Minibinder design against a Chitinophagaceae VOC family protein

Target, a VOC family protein from Chitinophagaceae (possibly one domain of it): MKKLLVAAAFFLLAFLPPARAQKKPRINHIALSVAQLERSRVFYQEVIGLDTIPEPFHDGRHVWFAVGDAAHLHLIQNPPPIEIPSKNTHLCFSVADIKAFVATLQKRKIAFEDWPGKSGAITTRTDGIHQVYLKDPDGYWVEINDDYK

Starting binder, 75 residues: SEDQQRLADLKRRLAAATTPAEKERILAQASQFSNEAIRRYVKENGFDALDYTDMSPDFKKLTDQIDRLMAEAQQ

The predicted pose of the binder on its target:
Amino acid sequence: MKKLLVAAAFFLLAFLPPARAQKKPRINHIALSVAQLERSRVFYQEVIGLDTIPEPFHDGRHVWFAVGDAAHLHLIQNPPPIEIPSKNTHLCFSVADIKAFVATLQKRKIAFEDWPGKSGAITTRTDGIHQVYLKDPDGYWVEINDDYK
Amino acid sequence: SEDQQRLADLKRRLAAATTPAEKERILAQASQFSNEAIRRYVKENGFDALDYTDMSPDFKKLTDQIDRLMAEAQQ
């Protein structure tokens, strides 16, 4: 009886499936500290074109946006000063029609530049993708390109 | 003005606050005030009137005062 139970337990362990490798992580969200929440909400919703989604805090200090199918942008109100990275650290959103996007920036008199910093210019990347750079209300750099999938 | 009275009330209440919970409530109220002020300004002037072309100096002064209040409440 005892030897049979030990043999059965060992046999059951030998038939356990191998541990499954974890799937690759995905971007869940990017969070930005912003000085004035509504100002940044207007920029990301009306200029960039993101849609707001529900957030759990309800304290007047958080706005969440959907980005693609599964990611978010989170705006979190914090007092200045806010540390702003150089242009090499930036958000990037792709749009289907960058010429239409740029025309909207021009109509609204929103400044934009190419990668080297030439005002009102568009960079054509060596792979044919077009890109522009602009600043949000806090000075964060944002790239818009036409690498839309 | 109603905005200056609201700012003064929040400043007075923050100066009298004795607990972190009181400061957190005042911070949330100051943030809501900022959001409402910006929303009114955009409704009256269009959203292009924020920092992009021409922002009213009086509006900038108000939002800077609210920002300083929020910073104080978070200390």

The target site takes in a helical stretch around L37 to V47 and the loop just before it, the loop from H58 to R61, Q77 to P79, and R108, I110 and P137. The starting binder cannot be placed on the target with confidence. All structures and outcomes here are computed rather than measured, so effects on binding are informed guesses. Each round makes one swap in the best design so far and is compared with it.

Round 1 is S31V, in the binder's second helix, and the variant is predicted to associate less readily than the start. A small hydroxyl side chain becomes branched and nonpolar, but neither version has a reliable placement, so no contact explains the drop.

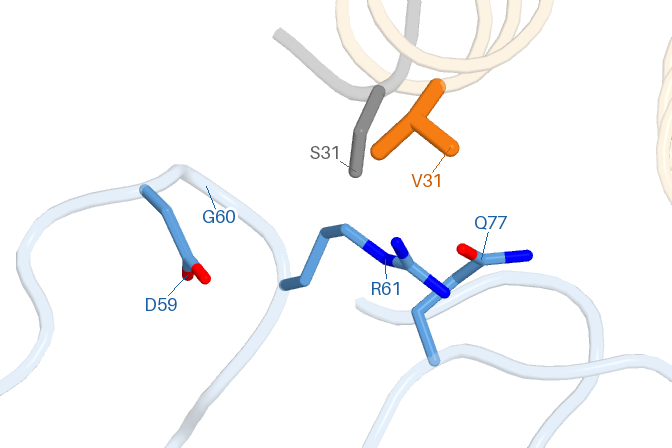
S31V near target D59, G60, R61 and Q77, with the old side chain gray, the new one orange and target residues blue. The close-ups each come from a single predicted structure, whose polar contacts are dashed; the text counts only contacts that most of the models share.

Round 2 tries A28L in the same helix, and binding is likely worse. The larger hydrophobic side chain leaves the binder's position unresolved.

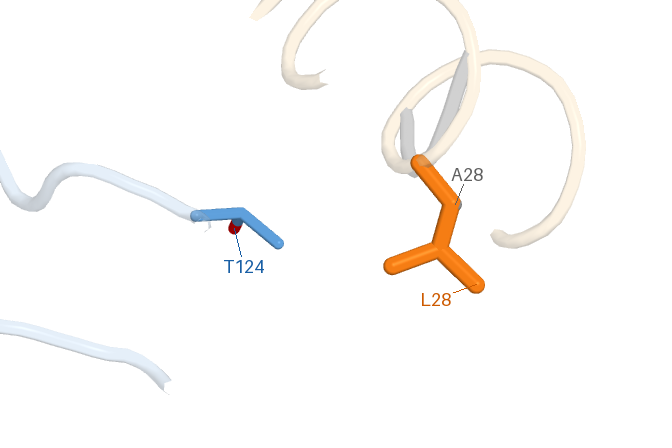
A28L near target T124, with the old binder overlaid on the new pose.

In round 3, L27H should lower predicted affinity. A polar ring replaces a leucine in the second helix, with no trustworthy contacts before or after.

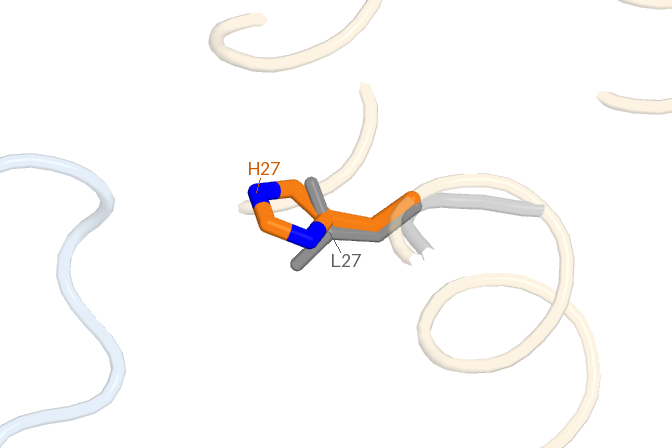
L27H, with the old binder overlaid on the new pose and no target residue near enough to draw.

With R39E in round 4, binding is presumably reduced. This reverses a charge on the binder's second helix, and the complex remains too uncertain to interpret.

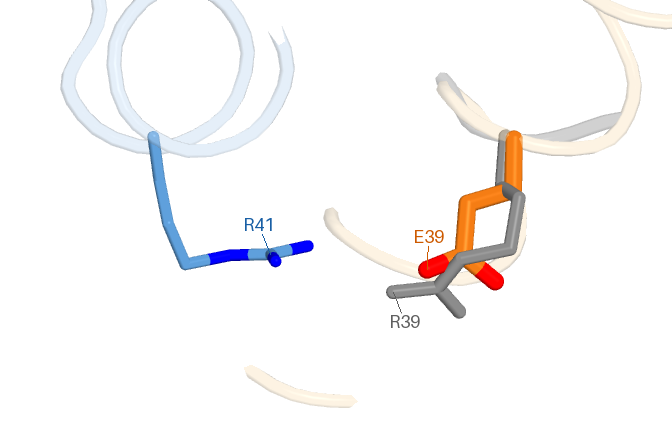
R39E near target R41, with the old binder overlaid on the new pose.

Round 5, N35V, is computed to be detrimental. The second helix gives up an amide that can hydrogen bond and gains no definite placement.

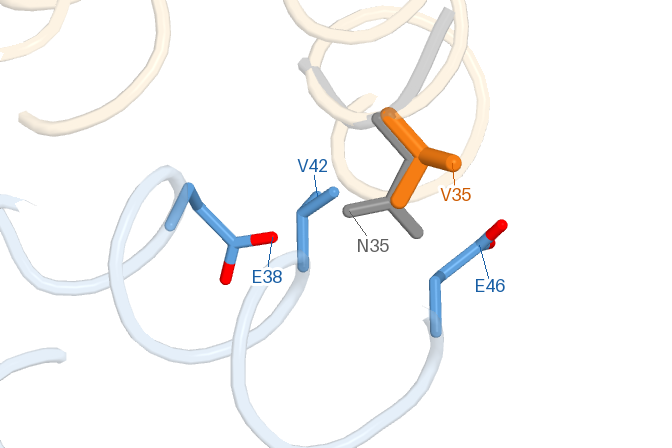
N35V near target E38, V42 and E46, with the old binder overlaid on the new pose.

The S31G variant of round 6 is expected to associate less readily. Glycine tends to loosen helices, though without a dependable complex the cause is unknown. The starting design remains the best so far.

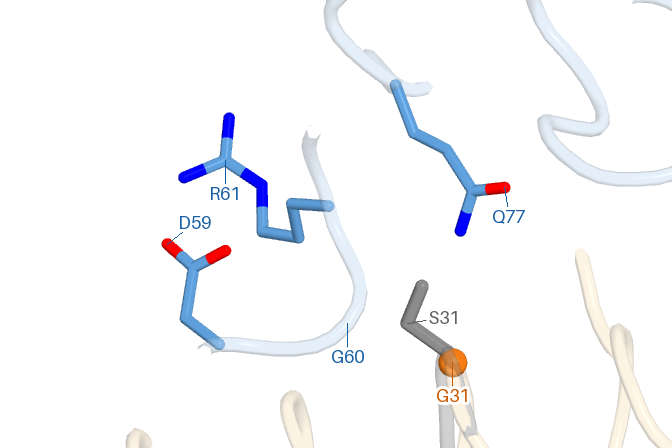
S31G near target D59, G60, R61 and Q77.

Round 7 brings Q32K, and binding is likely far better. The binder now has a credible placement, with K32 on its second helix lying against target D59 and G60. A positive side chain plausibly suits this acidic loop, although the modelled contact is packing rather than a salt bridge. K32 is carried forward.

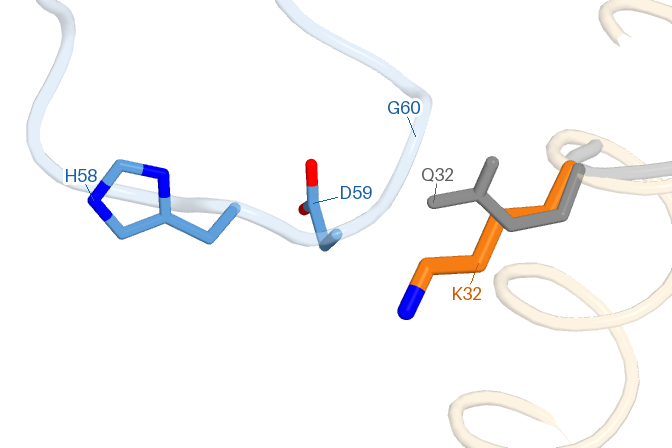
Q32K near target H58, D59 and G60.

In round 8, Q74L should lower predicted affinity. Binder Q74, in the third helix, hydrogen bonds to target N78 and rests on P79. Leucine keeps the proline contact but cannot make the hydrogen bond, which probably accounts for the loss. Q74 stays.

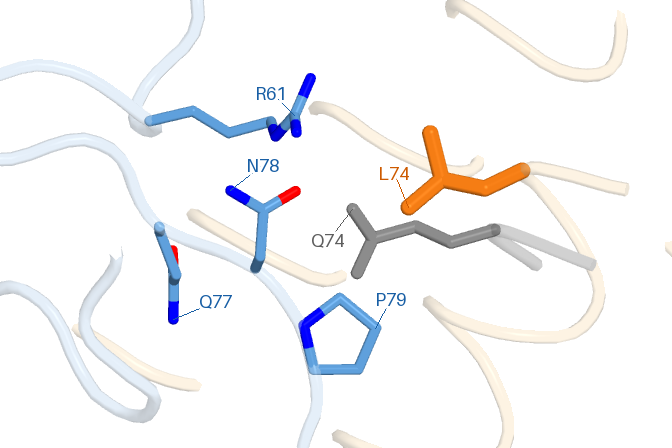
Q74L near target R61, Q77, N78 and P79.

With R39N in round 9, binding is presumably much reduced. Binder R39 forms a salt bridge with target E38, and with the shorter, neutral asparagine the whole placement becomes uncertain. Together with R39E, this suggests that the position needs a long, positive side chain.

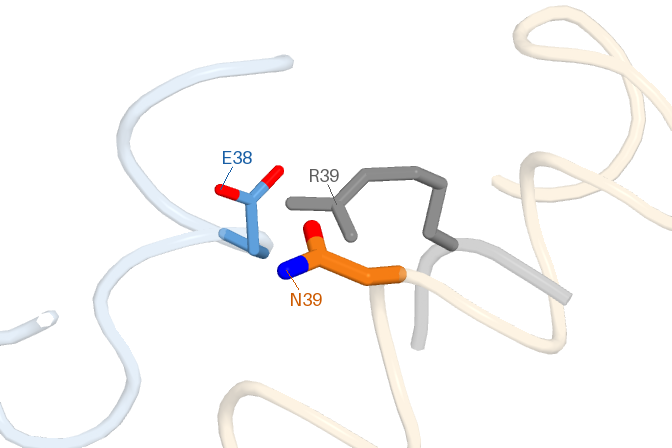
R39N near target E38.

Round 10, N35D, is computed to be strongly detrimental. Binder N35 sits against target L37 and E38 and hydrogen bonds to the backbone of E38 and G60. With aspartate, the binder has no clear position. The shape is nearly the same, so the likely trouble is losing the amide's donor group and putting a negative charge beside target E38.

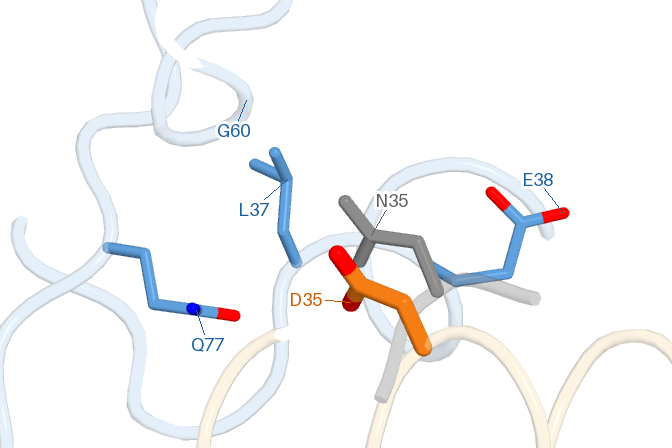
N35D near target L37, E38, G60 and Q77.

The I38T variant of round 11 is predicted to associate far less readily. Binder I38, in the second helix, leans on target Q36 and E38, and the placement is no longer reliable with threonine. Even polar target residues have methylene groups to pack against, and a smaller, more polar side chain may cover them poorly.

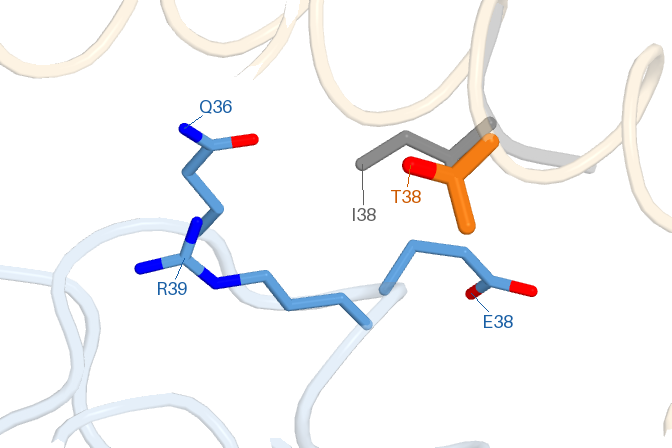
I38T near target Q36, E38 and R39.

Round 12 tests Q74P, and binding is likely far worse. Like leucine, proline cannot reproduce the glutamine's hydrogen bond to target N78. It may also distort the end of the third helix, which could explain why the complex now loses its definition altogether.

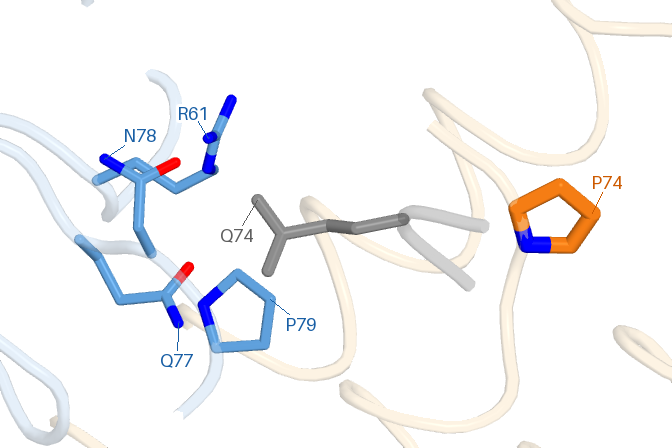
Q74P overlaid on the earlier design's pose, near target R61, Q77, N78 and P79.

In round 13, L27F should sharply lower predicted affinity. Binder L27 lies against target R61, while the phenylalanine variant cannot be positioned confidently. Histidine also fared worse here, so a rigid ring may fit less well than leucine. After these rounds, the best design so far still carries only Q32K.

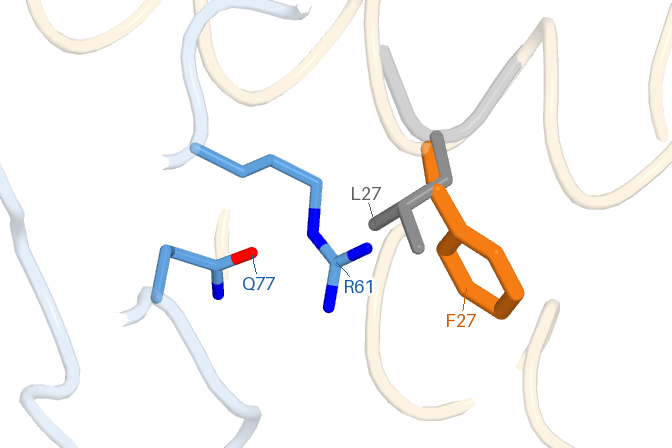
L27F overlaid on the earlier design's pose, near target R61 and Q77.

With S34Q in round 14, binding is presumably enhanced. Binder S34, in the second helix, has no consistent contact with the target, whereas the longer glutamine reaches target Q36. Hydrogen bonds also appear from binder S31 to the backbone of target G60, and from the backbone of binder L50 to target R39. The added reach may help seat the whole binder. Q34 is kept alongside K32.

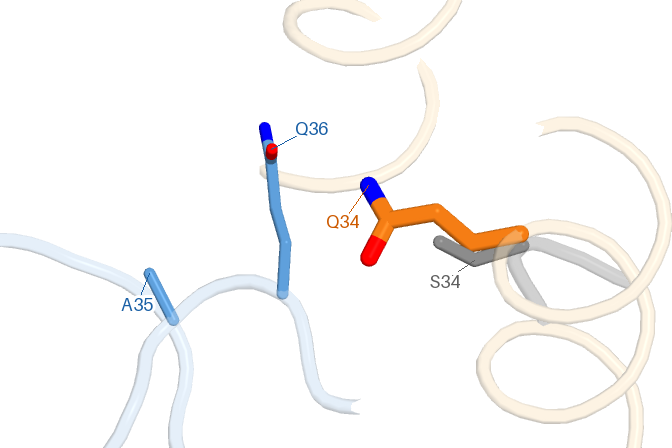
S34Q near target A35 and Q36.

Round 15, N35K, is computed to be highly detrimental. The asparagine's packing on target E38 and its hydrogen bonds to the E38 and G60 backbone give way to an uncertain complex. A positive charge might seem to suit E38, but valine, aspartate and lysine have all fared worse, which points to a need for a compact, neutral amide.

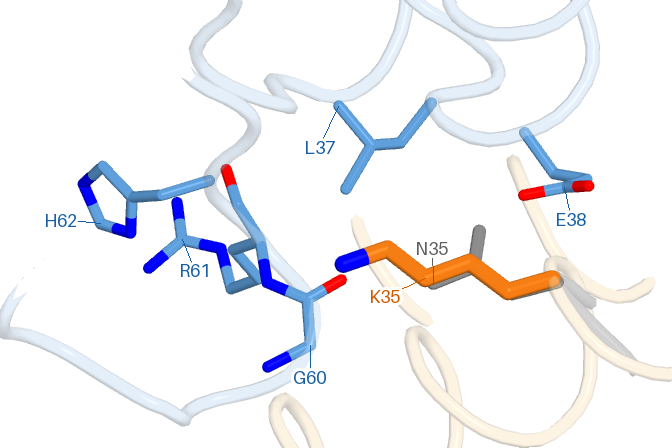
N35K overlaid on the earlier design's pose, near target L37, E38, G60, R61 and H62.

The M70L variant of round 16 is expected to associate less readily. Binder M70, in the third helix, rests against target Q77, which the shorter, branched leucine only grazes. Hydrogen bonds from binder S31 to the target G60 backbone and from binder N35 to the target E38 backbone also disappear. Methionine's reach seems to help, and it stays.

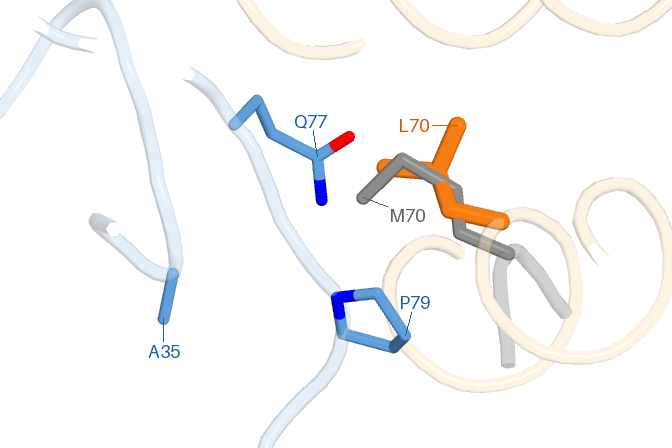
M70L near target A35, Q77 and P79.

Round 17 introduces A49V, and binding is likely far better. Binder A49, in the loop between the second and third helices, makes no lasting contact. Valine packs against target R39 and hydrogen bonds to it through its own backbone. Neighbouring binder L50 trades its packing on target R39 for target F43 and I110, while binder M55 comes up against that arginine. The valine appears to settle the loop so that L50 reaches a hydrophobic patch. V49 joins K32 and Q34.

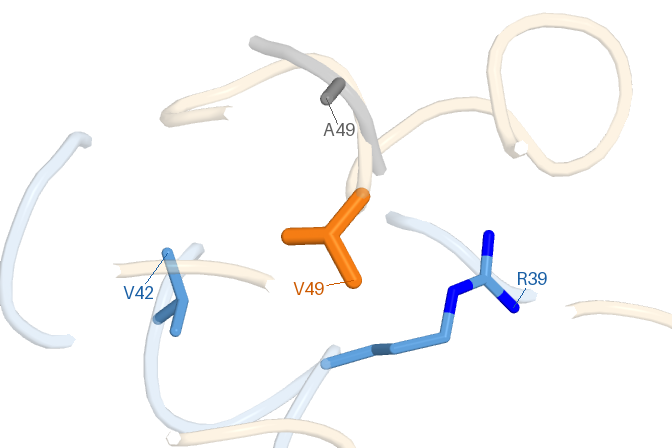
A49V near target R39 and V42, with the old binder overlaid on the new pose.

In round 18, L50F should greatly lower predicted affinity. Binder L50 nestles against target V42, F43 and I110, with a backbone hydrogen bond to target R39. Phenylalanine holds none of these. Binder V49 also loses its hydrogen bond, binder M55 leaves target R39, and binder D67 no longer packs on target Q36. New contacts, binder I38 with target Q36 and binder Y52 with target R39, do not compensate. The ring is probably too bulky for the patch, and L50 stays.

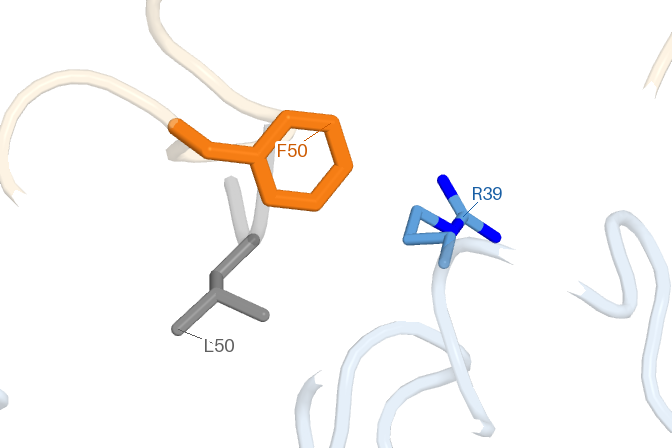
L50F near target R39, with the old binder overlaid on the new pose.

With V49L in round 19, binding is presumably much reduced. Leucine only brushes target R39, and the backbone hydrogen bonds to it from binder positions 49 and 50 are both lost. With alanine apparently too small and leucine too long, valine's short, branched shape seems to hold this loop best.

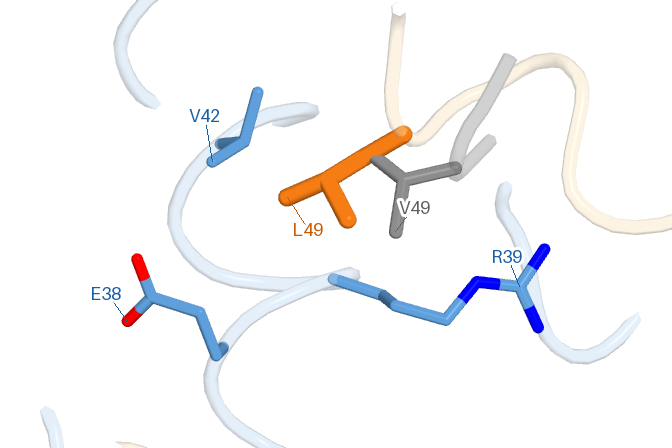
V49L near target E38, R39 and V42.

The best design overall carries Q32K, S34Q and A49V. It has a confidently modelled interface and is predicted to bind far better than the start.

Final binder: SEDQQRLADLKRRLAAATTPAEKERILAQASKFQNEAIRRYVKENGFDVLDYTDMSPDFKKLTDQIDRLMAEAQQ

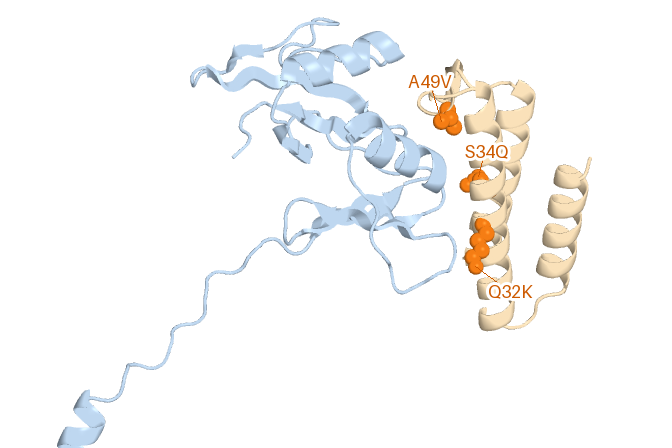
The whole final complex, with the target pale blue, the binder pale orange and the side chains that differ from the start as orange spheres.

For this target, the predictions favor a helix laid across the H58 to R61 loop and the stretch from Q36 to R39. On that binder helix, they favor lysine at 32, which packs on target D59 and G60 and in the final model hydrogen bonds to the H58 backbone. They also favor a neutral amide at 35 for the target G60 backbone, arginine at 39 for target E38, and glutamine at 34 to reach target Q36. Aliphatic side chains suit binder position 27, against target R61, and position 38, against target E38 and R39.

In the binder's loop, the predictions favor valine at 49 and leucine at 50, with both backbones bonded to target R39 and the leucine on target V42, F43 and I110. In the third helix, they favor methionine at 70 against target Q77 and glutamine at 74 by target P79. Binder F47, against target V42, E46, V47 and R108, and binder D67, hydrogen bonded to target Q36, also contribute contacts but are untested.

The predictions argue against rings at binder positions 27 and 50, charge or valine at 35, losing the positive charge at 39, threonine at 38, leucine at 49, 70 or 74, and proline at 74. Across the interface, they reward a close match of length and shape more than added hydrophobic bulk.